Minibinder edits against a Bacteroidota tetratricopeptide repeat protein

The target is a tetratricopeptide repeat protein from Bacteroidota.

Target sequence: MSVNEQLNTIRQLLEAEKAQEARKAFQDMDAEELPAYYLLKGKIEQKFQNWGEAINAFNKVLEIDPGNAEAINNLHLIQNILNFWNPEMFNP

Starting binder sequence: SKEIKKRIKELKKERKELMPILFKLIEESINTSDVEESQKLNKQIKELMEILKKINKEIIALERLLQ

Predicted starting complex, target first:
């Protein structure tokens, strides 16, 4: 199975809300210097609330592909989540 | 007063009903690979977070009136 087929299978597992299966399949992959690999890593880490690891993965996407809209959108989502959970930042 | 306590209870009920919607939108945004759908979901998420922040602020203000 090619790297792209493996990534697509894992992506489909995430879309089917099978996050544990997606994580196990991703752990069995060899690391690749591809935006698609790090996008998927970031999304998996997000699902498991590993915010630091997710940020690192999405930033790695932007190192390879600086205009990647999916990575930018997910970094903004993480920032909104972290700001929302910190009530000191919304204090009047 | 009874009016202040009633309003707090209504706000807490609204918050309890909106939080699951927020979490569902977040899950949908993480799961989609479509950039345009993700942007629409993230806008909805931010708007709902602002509504929830306003609810929390009003609850705090009303609770101060009871002290």

All structures and binding outcomes here are computed predictions, with no measurements behind them.

The first candidate puts glutamine in place of the binder's loop residue Thr32, which has a backbone hydrogen bond with target Lys43. The edit is expected to leave affinity about intact, and the starting design remains the baseline. Gln32 finds no steady partner, and binder Ser33 loses its bond to Lys43. Binder Ser38 gains a hydrogen bond to target Asn73, which may compensate.

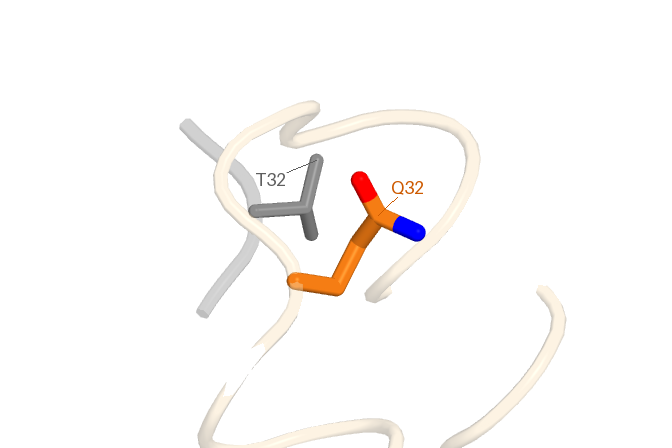
Glutamine in place of Thr32, with the old side chain gray and the new one orange; target residues, blue when drawn, are out of range here. These views use one predicted model apiece and draw its polar contacts as dashes; a bond that most other predictions lack is treated as absent in the text.

Next comes arginine in place of Asn31, a residue in the binder's first helix that hydrogen bonds to target Lys47. In simulations of the complex, this variant is predicted to bind less favorably than the baseline. Its position on the target is uncertain, but repulsion between the positive arginine and Lys47 is a plausible cause.

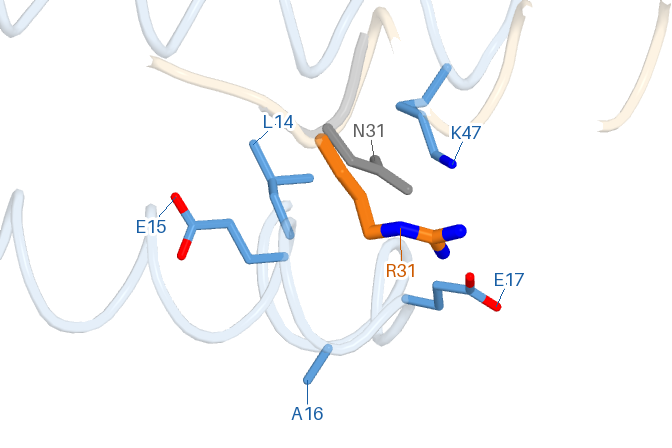
Arginine in place of Asn31, overlaid on the baseline pose near target Leu14, Glu15, Glu17 and Lys47.

Lysine in place of Ile30 changes a first-helix residue that rests against target Gln46 and Lys47. The variant is predicted to show much weaker binding than the baseline. No reliable complex emerges. The edit probably forces a charge into a partly buried spot beside the target's own lysines.

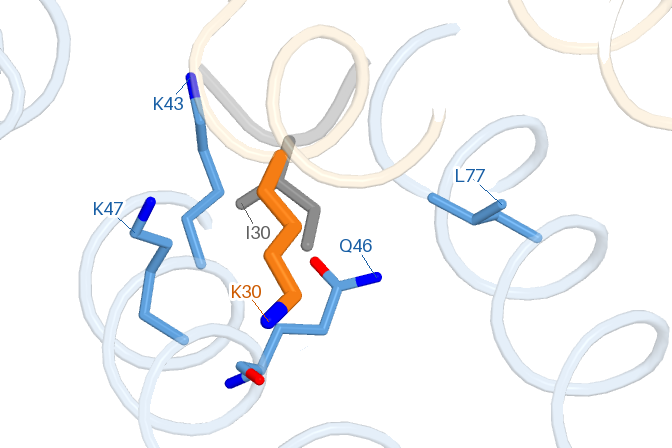
Lysine in place of Ile30, overlaid on the baseline pose near target Lys43, Gln46, Lys47 and Leu77.

In the binder's second helix, arginines go in place of Leu52 and Lys53, both of which lie against target Phe84. By prediction, this candidate should bind less tightly than the baseline. Its contacts cannot be read with confidence. Losing leucine's nonpolar cover of the aromatic ring may matter, though the two edits cannot be separated.

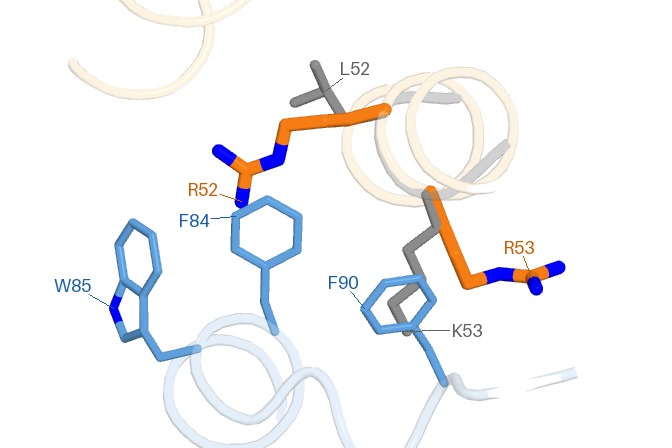
Arginines in place of Leu52 and Lys53, overlaid on the baseline pose near target Phe84, Trp85 and Phe90.

Another candidate combines glutamine in place of Ile30, which touches target Gln46 and Lys47, with methionine in place of Asn31, which hydrogen bonds to Lys47. Predicted affinity holds roughly steady, and the baseline stays. Gln30 still meets Gln46, Met31 only grazes target Leu14, Glu15, Glu17 and Lys43, and binder Thr32 loses its backbone bond. These flexible, uncharged side chains seem to be tolerated as a pair.

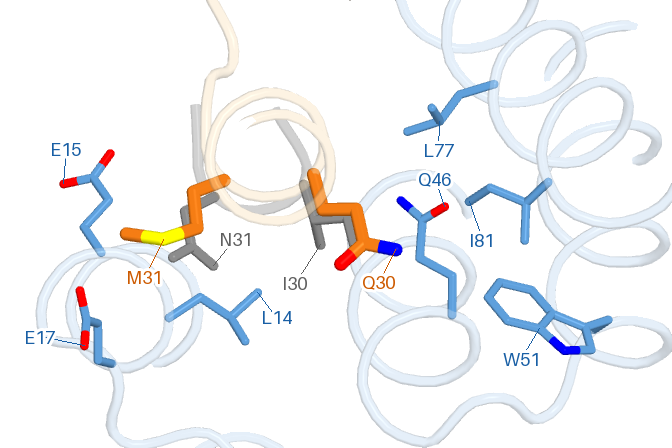
Glutamine in place of Ile30 and methionine in place of Asn31, with target Leu14, Glu15, Glu17 and Gln46.

Threonine in place of Ser33 comes together with proline in place of Val35. The loop serine hydrogen bonds to target Lys43, while the valine, early in the second helix, sits against target Ala69 and Glu70. The pair is expected to lower affinity. There is no dependable pose to explain this, although either residue could restrict the backbone where the loop joins the helix.

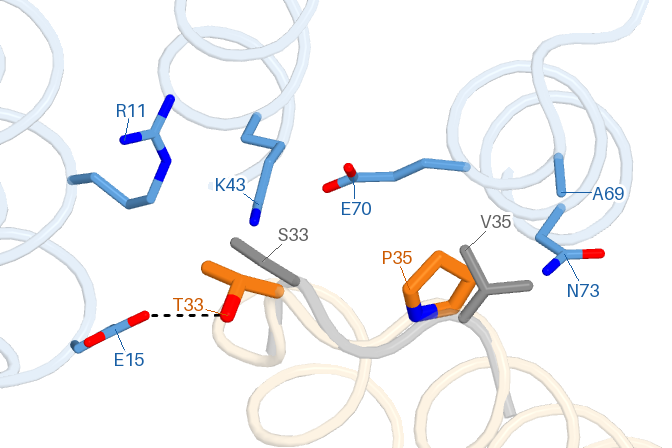
Threonine in place of Ser33 and proline in place of Val35, with target Glu15, Lys43, Ala69 and Glu70.

Isoleucine in place of Glu27 alters a first-helix residue that forms a salt bridge with target Lys47. In simulations, the variant's computed binding is less favorable than the baseline's. Its placement is unresolved, but isoleucine cannot pair with a charge, so the missing bridge is the likely cost.

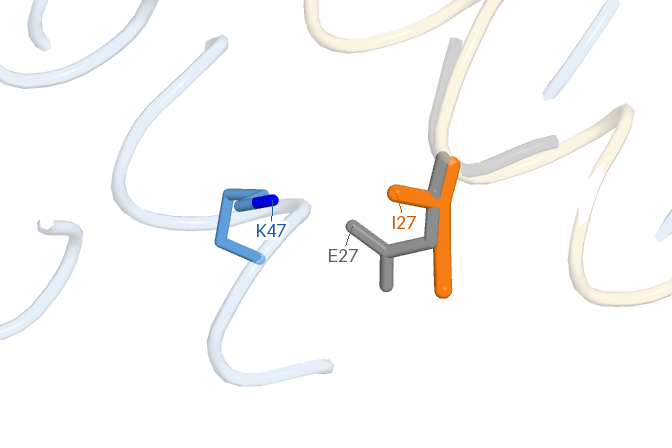
Isoleucine in place of Glu27, with target Lys47.

Back in the binder's loop, glutamine goes in place of Ser33, a hydrogen bond partner of target Lys43. The variant is predicted to bind on par with the baseline and is not carried forward. Gln33 keeps that bond and reaches target Glu15. Binder Ser38 and Asn42 gain hydrogen bonds to target Asn73, while binder Val35 leaves target Ala69. The site apparently has room for a longer polar side chain without rewarding it.

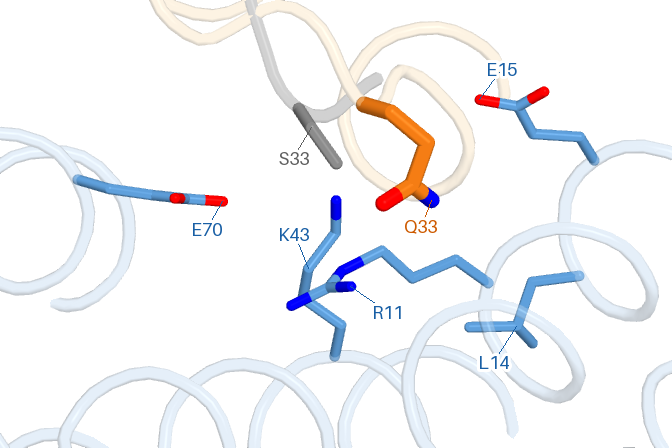
Glutamine in place of Ser33, with target Arg11, Leu14, Glu15, Lys43 and Glu70.

A second-helix candidate has phenylalanine in place of Asn42, which hydrogen bonds to the backbone of target Asn73, and glycine in place of Asn56, which touches target Phe90. It should, as modelled, bind less tightly than the baseline. The arrangement of the complex is uncertain. Phenylalanine cannot supply asparagine's hydrogen bond and glycine tends to loosen helices, so either edit could be responsible.

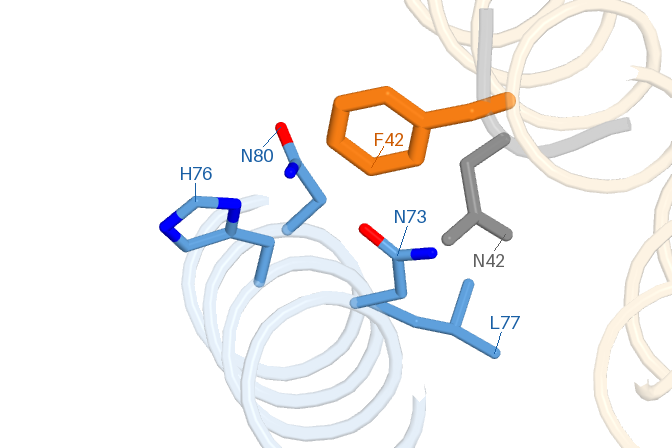
Phenylalanine in place of Asn42, with target Asn73, His76, Leu77 and Asn80.

In the first helix, tyrosines go in place of Leu22, which contacts target Phe84, and Glu27, which pairs with target Lys47. Under these edits, computed affinity goes down sharply. No trustworthy pose results. Removing the negative charge probably contributes, and the bulky rings may add crowding, but the share of each edit is unknown.

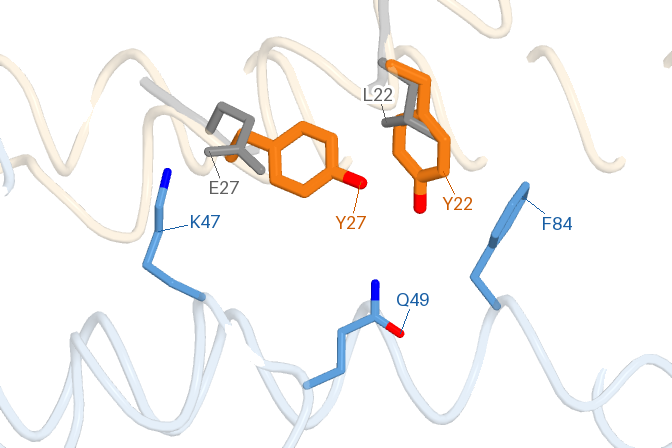
Tyrosines in place of Leu22 and Glu27, overlaid on the baseline pose near target Lys47, Gln49 and Phe84.

Aspartate in place of Asn31 revisits the binder's hydrogen bond to target Lys47. The edit is expected to raise affinity greatly, and this candidate becomes the baseline. Asp31 forms a salt bridge with Lys47 and rests against target Leu14, while binder Ser33 gains a hydrogen bond to target Glu15. Aspartate has nearly the shape of asparagine, so the benefit likely comes from offering the lysine an opposite charge.

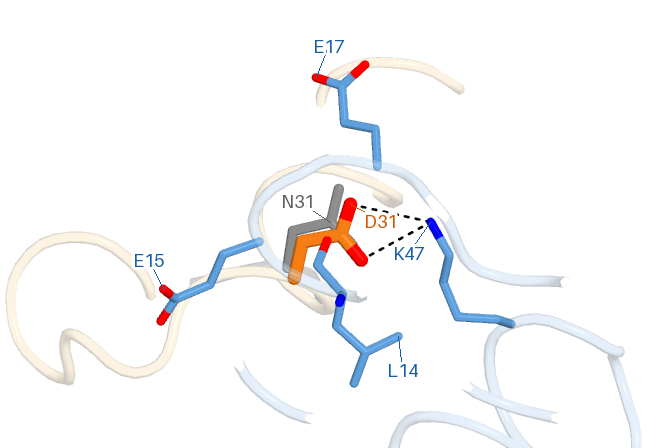
Aspartate in place of Asn31, with target Leu14, Glu15, Glu17 and Lys47.

Glycine then goes in place of Asp31, the binder residue now engaging target Leu14 and Lys47. In simulations, this variant is predicted to bind far less favorably than the new baseline. Gly31 only brushes target Leu14, Glu15 and Lys43, and a distant contact appears between binder Ile60 and target Pro92. The lost salt bridge is the likeliest cause, perhaps compounded by a more flexible helix end.

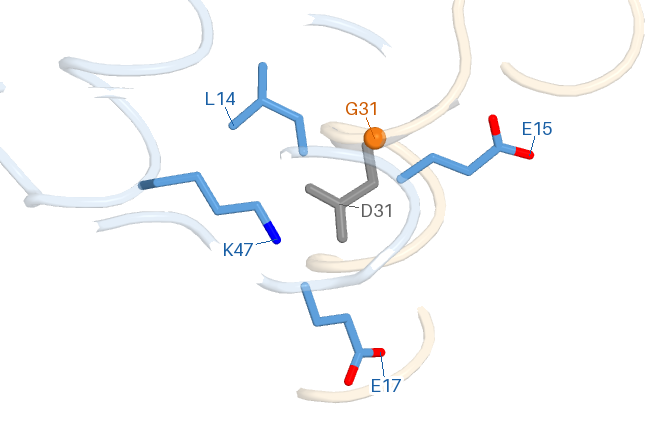
Glycine in place of Asp31, with target Leu14, Glu15, Glu17 and Lys47.

The next candidate has lysine in place of Glu27, which bridges to target Lys47, and isoleucine in place of Lys57, a second-helix residue without a steady target contact in this baseline. It is predicted to show weaker binding. Lys27 merely skims target Glu17, and Ile57 finds no partner. Binder Ile30 loses its contact with target Lys47, Asp31 with target Leu14, and Ser33 with target Glu15. These nearby losses point to the charge reversal, though it is not tested alone.

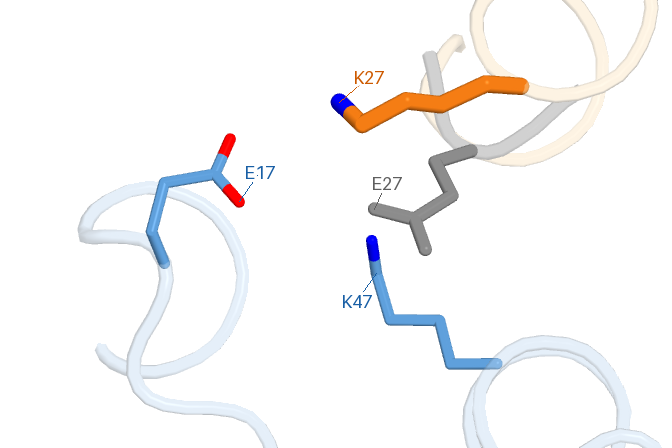
Lysine in place of Glu27, with target Glu17 and Lys47.

Phenylalanine in place of Met49 changes a second-helix residue nestled against target Asn80, Ile81 and Phe84. By prediction, the variant should bind far less tightly than the baseline. Phe49 touches the same residues, but binder Leu22 comes off Phe84, and binder Asp31 and Ser33 lose target Leu14 and Glu15, respectively. A rigid ring may shift the whole binder where a pliable methionine adapts to the surface.

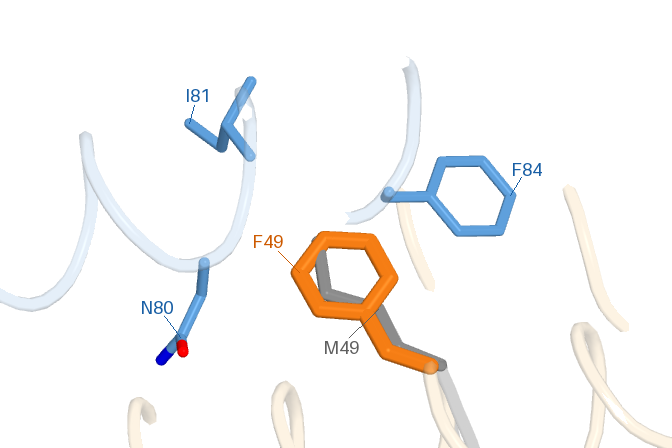
Phenylalanine in place of Met49, with target Asn80, Ile81 and Phe84.

Leucine in place of Ile30 is paired with valine in place of Leu52. In this baseline, Ile30 lies against target Lys43, Gln46 and Lys47 and has a backbone hydrogen bond with Lys43, while Leu52 touches target Phe84. Predicted affinity goes down. Leu30 contacts target Gln46 and Leu77, and Val52 still reaches Phe84. The binder loses the Glu27 salt bridge, the Thr32 backbone bond and the contact of Asp31 with target Leu14. Altered branching at either position may reseat the helices.

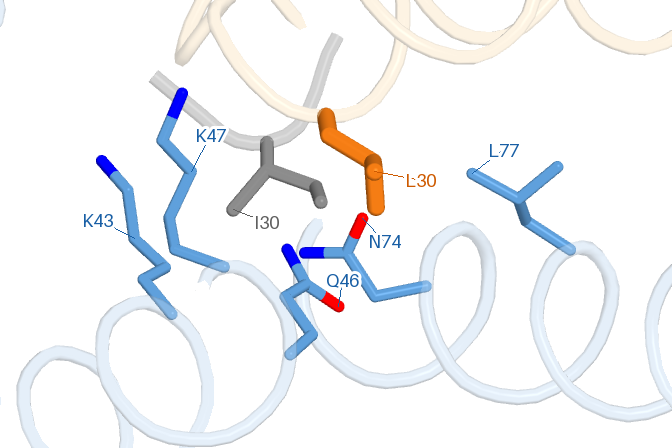
Leucine in place of Ile30, with target Lys43, Gln46, Lys47 and Leu77.

Tyrosine in place of Ile30 is a single edit at the same site, against target Lys43, Gln46 and Lys47. It is expected to lower affinity greatly. The binder cannot be placed reliably, and a reasonable guess is that the ring is too broad and stiff for this space.

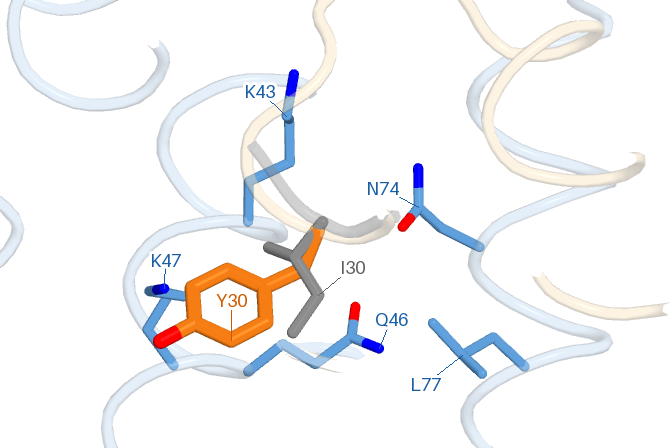
Tyrosine in place of Ile30, overlaid on the baseline pose near target Lys43, Gln46, Lys47 and Leu77.

Methionine in place of Ile30, again beside target Lys43, Gln46 and Lys47, comes with isoleucine in place of Gln39, a second-helix residue touching target Asn73. In simulations, this candidate is predicted to bind more favorably, and both edits join Asp31 in the baseline. Met30 gives up Lys43 but keeps Gln46 and Lys47 and extends to target Trp51 and Leu77. Ile39 stays against Asn73, binder Ser38 and Asn42 gain hydrogen bonds to that residue, and binder Ser33 adds a backbone bond with target Glu15. Methionine's unbranched reach toward nonpolar residues may help, but neither edit can be credited alone.

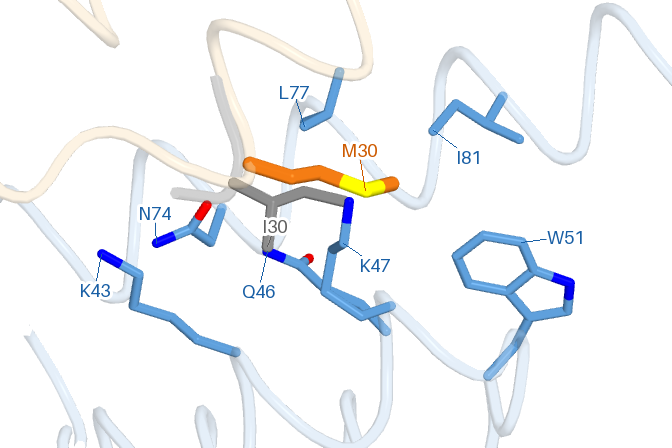
Methionine in place of Ile30, with target Gln46, Lys47, Trp51 and Leu77.

Tyrosine goes in place of Asn42, which now hydrogen bonds to target Asn73 and leans on target Leu77. The variant is predicted to show much weaker binding than the baseline. With no dependable structure, the cause can only be inferred: a large ring probably does not fit where the small amide makes its bond.

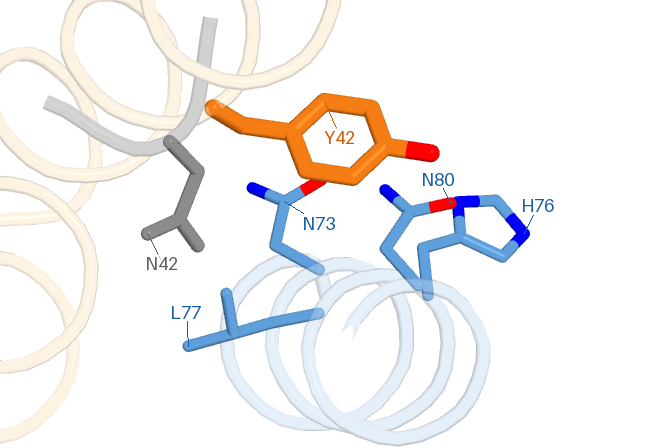
Tyrosine in place of Asn42, with target Asn73, His76, Leu77 and Asn80.

Glutamines go in place of Asn42 and Ile45, second-helix residues that both touch target Leu77, with Asn42 also bonded to target Asn73. As modelled, this candidate should bind far less tightly than the baseline. Gln42 retains both partners and also bonds to the Asn73 backbone, but Gln45 scarcely reaches Leu77. Binder Ser29, Ser33 and Val35 pick up contacts, while the backbone bonds of Thr32 and Ser33 and the packing of Ile39 disappear. Poorer nonpolar cover of Leu77, a shift caused by the longer amide at 42, or both could explain the result.

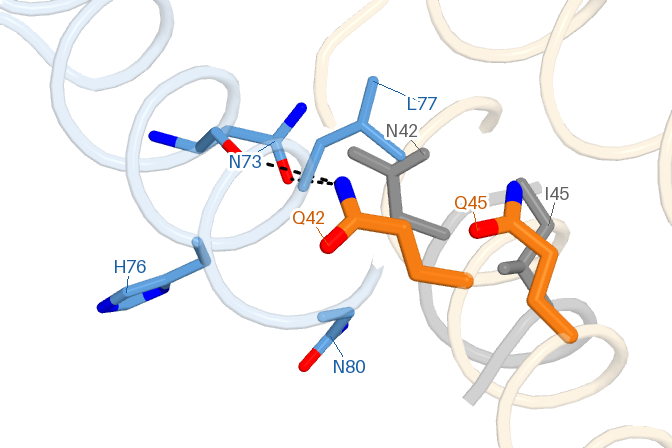
Glutamines in place of Asn42 and Ile45, with target Asn73, His76, Leu77 and Asn80.

The best design overall carries methionine in place of Ile30, aspartate in place of Asn31 and isoleucine in place of Gln39. It is predicted to bind far more favorably than the starting design, with a confidently modelled interface.

Final binder sequence: SKEIKKRIKELKKERKELMPILFKLIEESMDTSDVEESIKLNKQIKELMEILKKINKEIIALERLLQ

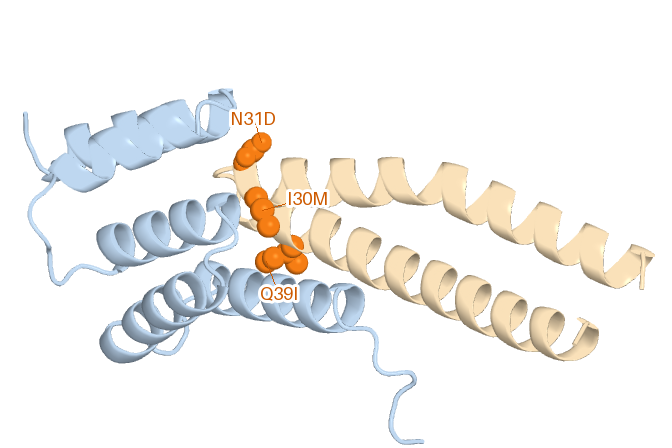
The whole final complex, with the target pale blue, the binder pale orange and the side chains that differ from the start as orange spheres.

Against this target, the predictions favor negative charge around target Lys47, supplied by binder Glu27 and Asp31. Aspartate at 31 gives the clearest predicted gain, despite lying near the like charge of target Glu17. At binder position 30, they favor an uncharged, nonaromatic side chain. Methionine, reaching target Trp51 and Leu77, does best when accompanied by Ile39.

The favored design also keeps small polar residues in and after its loop: Thr32 bonds with target Lys43, Ser33 with target Glu15, and Ser38 and Asn42 with target Asn73. Glutamine is tolerated at 32 or 33. Nonpolar side chains carry much of the rest, with Val35 on target Ala69 and Glu70, Ile45 on target Leu77, a flexible Met49 on target Ile81 and Phe84, and Leu22 and Leu52 around that same Phe84. Binder Met19, Phe23 and Ile26 extend this surface but are untested.

The predictions argue against positive charge at binder positions 27, 30 and 31, against removing either acid, and most strongly against aromatic rings at 30, 42 and 49 or glycine at 31. Polar replacements for Ile45 or Leu52 also look unfavorable, although that evidence comes only from paired edits.